# Shaping a minibinder for a fern cysteine proteinase inhibitor

The target, a cysteine proteinase inhibitor from Adiantum capillus-veneris: MDFGAARPWCLVLLIGMALFMQTMAQTGVKEKISNAQNSAQLQDLASFAVKQYNSKQGFQLQFVRLVSAEQQVVSGLMYYLVIEASSKGKSNYYEAKVLVQAWRNIKSLESFKQMKKSGSTDVETNV

The starting minibinder, 94 residues long: DEIEKGLRMFEELQKLFLKAAKEAKKKNAKKYFKKFVEKLFSILEKYGFDPDSEMFKNGKRYLKRLVKESNSPQGYRIVIKLAMIFVMDLPADQ

Predicted complex (target, then binder):
Amino acid sequence: MDFGAARPWCLVLLIGMALFMQTMAQTGVKEKISNAQNSAQLQDLASFAVKQYNSKQGFQLQFVRLVSAEQQVVSGLMYYLVIEASSKGKSNYYEAKVLVQAWRNIKSLESFKQMKKSGSTDVETNV
Amino acid sequence: DEIEKGLRMFEELQKLFLKAAKEAKKKNAKKYFKKFVEKLFSILEKYGFDPDSEMFKNGKRYLKRLVKESNSPQGYRIVIKLAMIFVMDLPADQ
């Protein structure tokens, strides 16, 4: 049984590590992943995100390609994926957030939404 | 006692992580970081974490893979951060 009483040395360690991480000052920074399109691992994550979205929302999006990826250290590694996927012959872009805690074998779709197209006439201030 | 054990473990880890931060900038960082992962898990085992547990094995395998795939100081800094997150998560599984 792995459920013992809370142990004081664990608390000391956790407090020390939390303070130390604060002094390292680099947690939480979102960083672009170079050459993300050629990463089989990231492509698998993007495909997973599309499949999870389809399953939960009843859609039939077809994964086309991974456009870009960013990563951020949180309680694991959060991936921010820009995905091209098609439905009914029309391609659109989607932003997916996938949390990975590999040491727990956890891969979790945190959000999935269609991106607004930039540069549309709706965002122009002239005319 | 338990408090002293916690402090000793933290001090060993802090020393390891501080050295890793300095080494991440150097040309031979990959060679160092392969040893960093081995040293990290040696410390964990020294302080009583079961090397046969799934989280221990998965964590070691994952961090080794990240080191192999890293080619920049930024990549090695992410290895350090994830190692710290993993260490903080590991006691919750005990």

The site combines a largely hydrophobic target helix, including Trp9, Met17, Phe20 and Met21, with a neighboring surface around Val73, Trp103 and Arg104. Every edit is to the binder, and abbreviated residues belong to the target unless marked otherwise. All structures and binding effects here are computed predictions, not experimental measurements.

## Around Phe20 and Val73

What happens on changing leucine 18 to lysine and isoleucine 78 to glycine, where the originals rest on Phe20 and Gln71, respectively?

Prediction: The design comes out far behind the start, which remains the current lead. Lysine still meets Phe20, but glycine only grazes Val73. Lost packing, a more flexible helix or charge beside an aromatic ring could each contribute.

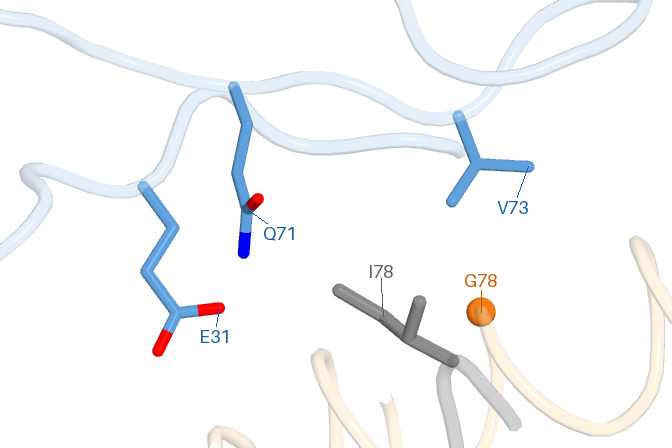
Isoleucine 78 to glycine, with the old residue gray, the new one orange, and target Glu31, Gln71 and Val73 blue. Only one of the repeated predictions is pictured each time, with dashes for its possible hydrogen bonds; only those that persist from model to model count as bonds in the text.

Methionine 84 lies against Met17, Phe20, Met21 and Met24, and phenylalanine 86 against Trp103. What about methionine 84 to leucine with phenylalanine 86 to valine?

Prediction: Computed affinity decreases. Leucine reaches Ala25 but loses Met17, while valine keeps Trp103. These shorter, branched side chains may cover the surface less well.

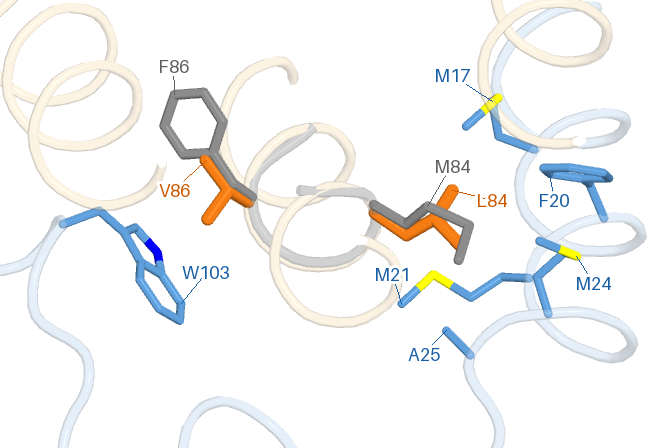
Methionine 84 to leucine and phenylalanine 86 to valine, with target Met17, Phe20, Met21 and Trp103.

Lysine 81 touches Val73 and hydrogen-bonds to the Gln26 backbone; isoleucine 85 contacts Met21, Ser75 and Trp103. How do lysine 81 to leucine and isoleucine 85 to arginine fare?

Prediction: This design comes out ahead and becomes the current lead. Leucine keeps the packing without the hydrogen bond. Arginine lies along Met21 and Trp103 and hydrogen-bonds to the Val74 backbone. Its long stem and polar tip plausibly suit that mixed surface, though either edit could be responsible.

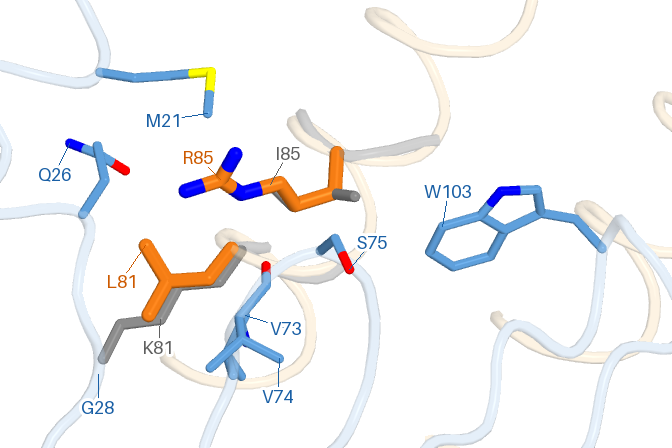
Lysine 81 to leucine and isoleucine 85 to arginine, with target Met21, Gln26, Val73, Val74 and Trp103.

## The edges near Val12 and Gln71

Isoleucine 3 sits on Val12, and arginine 65 now only brushes Gln41. What follows from isoleucine 3 to valine and arginine 65 to methionine?

Prediction: Modelled affinity decreases sharply. Valine scarcely reaches Val12, while methionine settles against Gln41. A looser hold by the binder's first helix may contribute, as may removing a polar side chain.

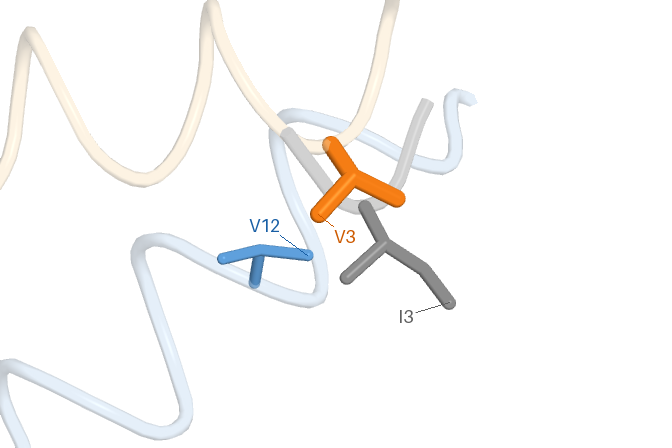
Isoleucine 3 to valine, beside target Val12.

Glycine 6 skims Trp9, Val12 and Leu13, and glutamate 69 skims Gln41. What do glycine 6 to isoleucine and glutamate 69 to serine do?

Prediction: The pair is expected to be very harmful. The binder shifts, and its first residues lose their packing against Pro8, Trp9 and Val12. Isoleucine only grazes Leu13, and serine has no lasting contact. Bulk at position 6 probably wedges the helices apart.

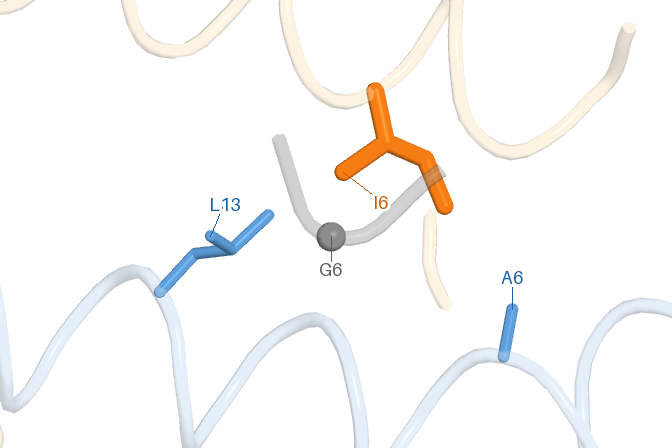
Glycine 6 to isoleucine near target Ala6 and Leu13, with the old binder overlaid on the new pose.

Arginine 77 brushes Met24 and Ala25, while isoleucine 78 rests on Gln71 and Val73. What about arginine 77 to lysine with isoleucine 78 to arginine?

Prediction: Computed affinity is about unchanged, so the current lead stays. Lysine makes no stable contact; arginine keeps the packing and adds a salt bridge to Glu31. Competition from water may limit that bridge's value.

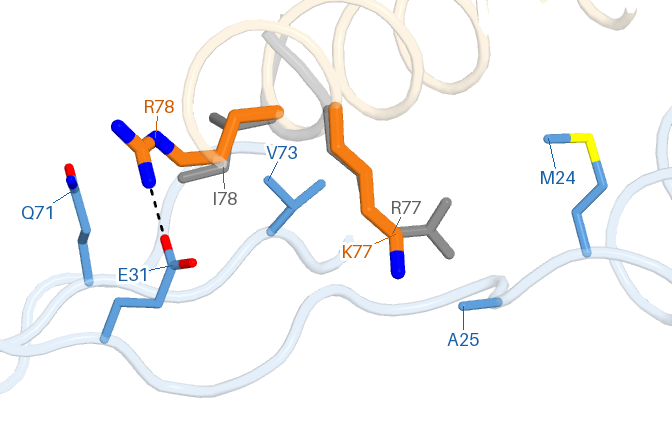
Arginine 77 to lysine and isoleucine 78 to arginine, with target Met24, Glu31, Gln71 and Val73.

## Along the Trp9 helix and its flanks

Proline 91 contacts Cys10 and Leu14, and glutamine 94 grazes Arg7. How do proline 91 to alanine and glutamine 94 to asparagine fare?

Prediction: Modelled affinity increases, and both edits enter the current lead. Alanine nestles against Leu13 and Leu14, asparagine lightly touches Ala5 through Arg7 and Cys10, and binder Phe49 gains Cys10 and Leu13. Removing proline may relax the binder's last helix, although that edit is not tested alone.

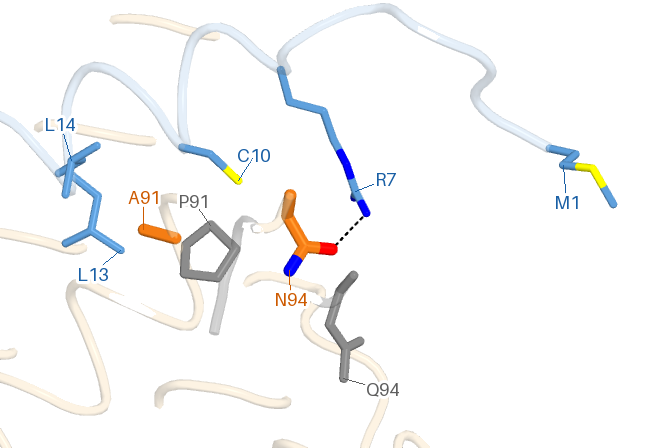
Proline 91 to alanine and glutamine 94 to asparagine, with target Arg7, Cys10, Leu13 and Leu14.

Phenylalanine 49, in a loop, covers Trp9, Cys10 and Leu13; isoleucine 78 still meets Gln71 and Val73. What comes of phenylalanine 49 to arginine and isoleucine 78 to leucine?

Prediction: The design falls far behind. Arginine retains only Trp9, and leucine makes merely glancing contacts. Thinner nonpolar packing at both places is a likely cause.

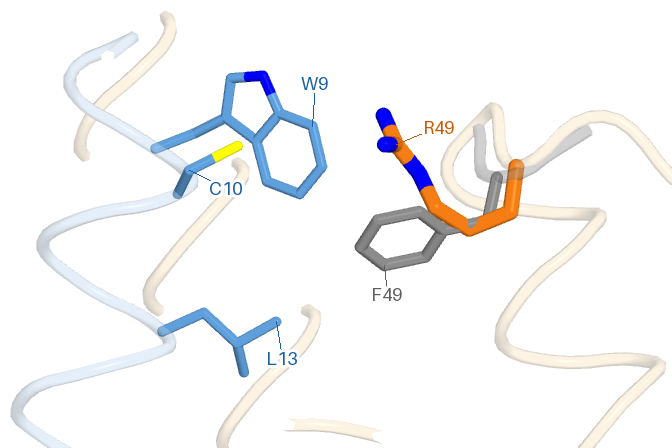
Phenylalanine 49 to arginine, with target Trp9, Cys10 and Leu13.

With methionine 84 among Met17, Phe20, Met21 and Met24, and phenylalanine 86 on Trp103, what do methionine 84 to phenylalanine and phenylalanine 86 to glutamate do?

Prediction: Computed affinity decreases greatly. Both replacements keep their partners, but binder Tyr62 loses Trp103. Glutamate may be a poor neighbor for that ring, or rigid phenylalanine may fit less well than flexible methionine.

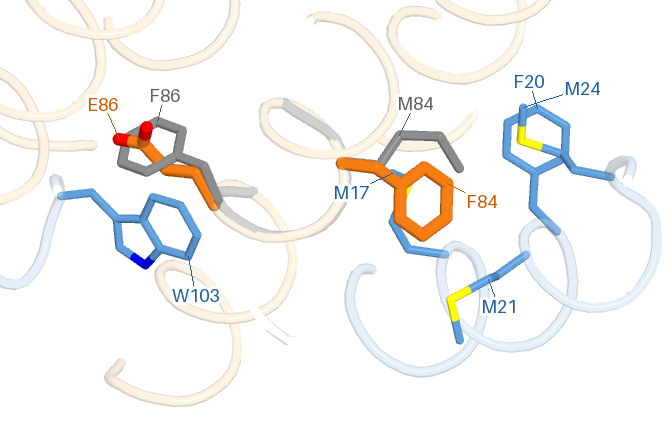
Methionine 84 to phenylalanine and phenylalanine 86 to glutamate, with target Met17, Phe20, Met21 and Trp103.

Lysine 5 touches Trp9, and methionine 9 touches Trp9 and Leu13. What about lysine 5 to arginine with methionine 9 to tyrosine?

Prediction: The edits are expected to be harmless but bring no gain, and are not kept. Both residues contact Trp9. Tyrosine loses target Leu13, which binder Leu13 picks up, perhaps compensating.

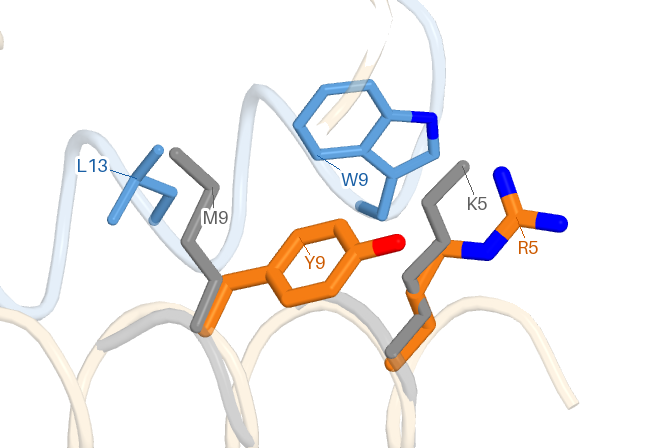
Lysine 5 to arginine and methionine 9 to tyrosine, beside target Trp9 and Leu13.

Tyrosine 47 grazes Trp9, and isoleucine 78 lies on Gln71 and Val73. How does tyrosine 47 to phenylalanine combine with isoleucine 78 to arginine?

Prediction: The design comes out about level, leaving the current lead in place. Phenylalanine also grazes Trp9, and arginine again pairs with Glu31. Preserved packing on Gln71 and Val73 seems to matter more than the added charge.

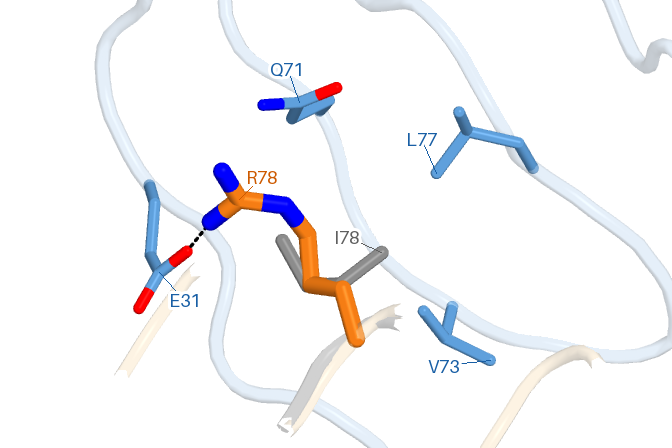
Isoleucine 78 to arginine, with target Glu31, Gln71, Val73 and Leu77.

Glycine 6 skims Trp9, Val12 and Leu13, while methionine 88 spans Leu14, Met17, Ala18 and Met21. What follows from glycine 6 to glutamate and methionine 88 to isoleucine?

Prediction: Modelled affinity decreases. Glutamate meets Trp9 and hydrogen-bonds to the Cys10 backbone, but the binder's first residues lose their packing, again suggesting crowding. Isoleucine also gives up Ala18.

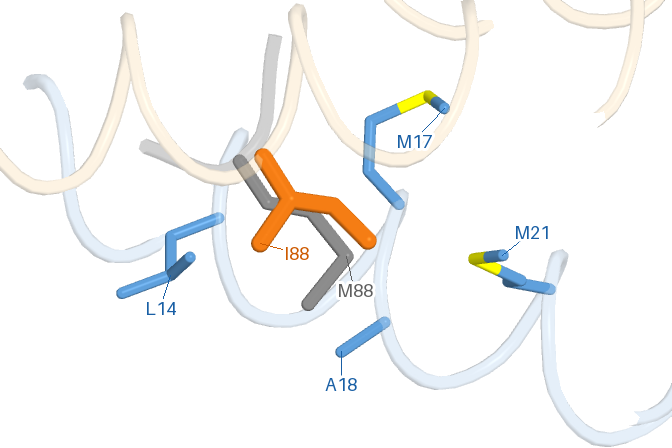
Methionine 88 to isoleucine, with target Leu14, Met17, Ala18 and Met21.

## In and around the binder's fourth helix

Arginine 77 now has no stable target contact, and aspartate 93 forms a salt bridge with Arg104. What about arginine 77 to glycine with aspartate 93 to asparagine?

Prediction: The pair is expected to be harmful. Neutral asparagine only brushes Arg104, and glycine stays off the target. The lost bridge or a less stable helix could explain it.

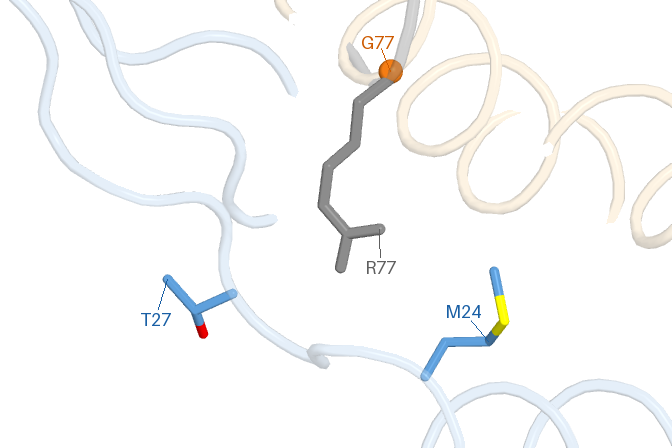
Arginine 77 to glycine, with target Met24 and Thr27.

Tyrosine 47 lightly touches Trp9, and alanine 91 sits against Leu13 and Leu14. How do tyrosine 47 to tryptophan and alanine 91 to tryptophan fare?

Prediction: This design comes out behind. Binder Trp91 keeps both leucines, but binder Trp47 finds no lasting partner, and binder Lys5 and Phe49 lose Trp9. The large rings may displace nearby packing.

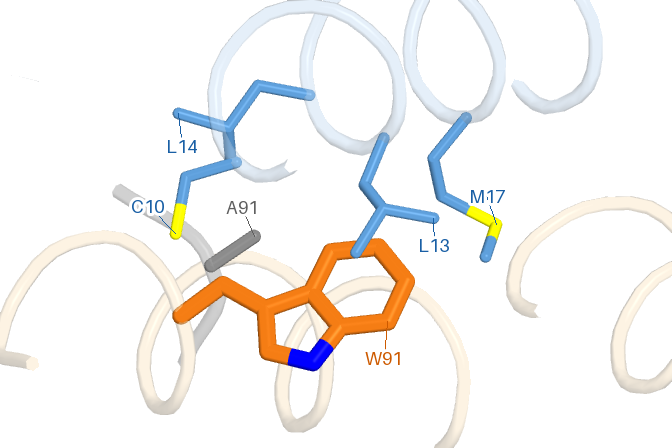
Alanine 91 to tryptophan, with target Cys10, Leu13, Leu14 and Met17.

Neither serine 72, in a loop, nor arginine 77 consistently touches the target. What do serine 72 to aspartate and arginine 77 to glutamine do?

Prediction: Computed affinity decreases. Neither replacement engages the target. Binder Arg65 loses its hydrogen bond to Gln41, but the contacts offer no direct explanation.

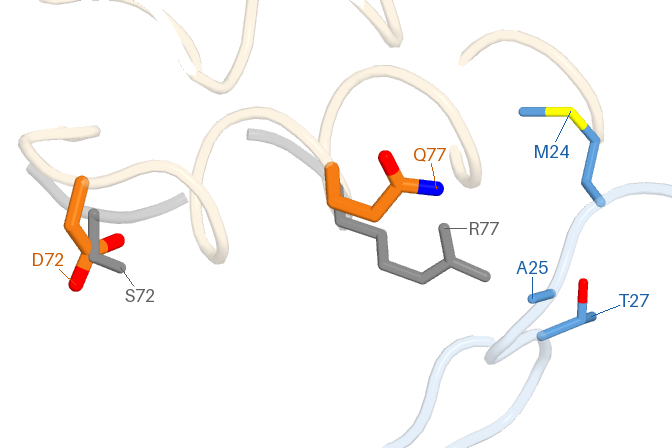
Serine 72 to aspartate and arginine 77 to glutamine, with target Met24, Ala25 and Thr27.

Glutamine 14 rests on Phe20, and methionine 84 on Met17, Phe20, Met21 and Met24. What comes of glutamine 14 to isoleucine and methionine 84 to aspartate?

Prediction: The design trails the current lead. Isoleucine keeps Phe20, but aspartate holds only Met21. A short, charged side chain probably suits this oily patch poorly.

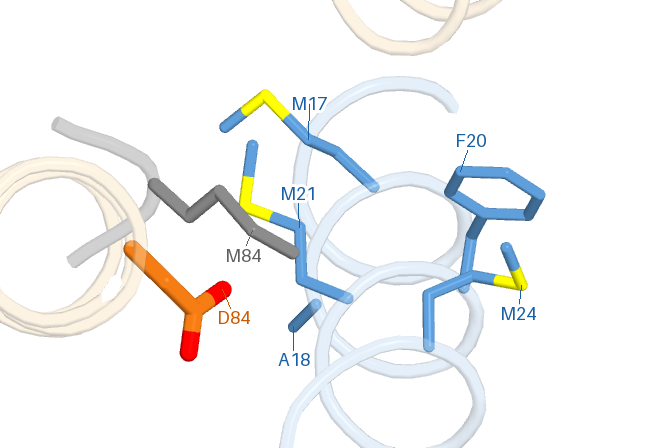
Methionine 84 to aspartate, with target Met17, Phe20, Met21 and Met24.

## The whole interface

The best design carries lysine 81 to leucine, isoleucine 85 to arginine, proline 91 to alanine and glutamine 94 to asparagine. It comes out far ahead of the start in the prediction, with a confidently modelled interface.

Its sequence: DEIEKGLRMFEELQKLFLKAAKEAKKKNAKKYFKKFVEKLFSILEKYGFDPDSEMFKNGKRYLKRLVKESNSPQGYRIVILLAMRFVMDLAADN

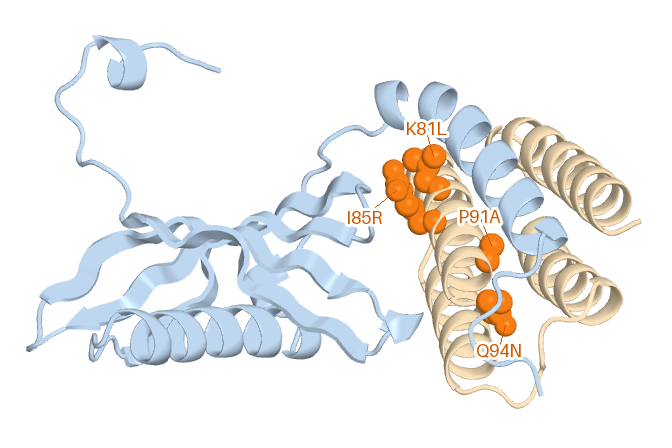
The final complex, with the target pale blue, the binder pale orange and side chains that differ from the start as orange spheres.

Because the edits come in pairs, preferences at single positions are inferences. The predictions favor broad hydrophobic coverage of the target helix, supplied by binder Ile3, Phe10, Phe17, Leu18, Phe49, Met84 and Met88, with small residues at binder positions 6 and 91. Around Val73 and Trp103, they favor isoleucine or arginine at binder position 78, leucine at 81 and an aromatic ring at 86. Binder Arg85 adds a hydrogen bond to the target backbone, while binder Asp89 and Asp93 complement Arg104.

The predictions argue against bulk at binder position 6, glycine at 77 or 78, and charge in place of the hydrophobic side chains at 49, 84 or 86.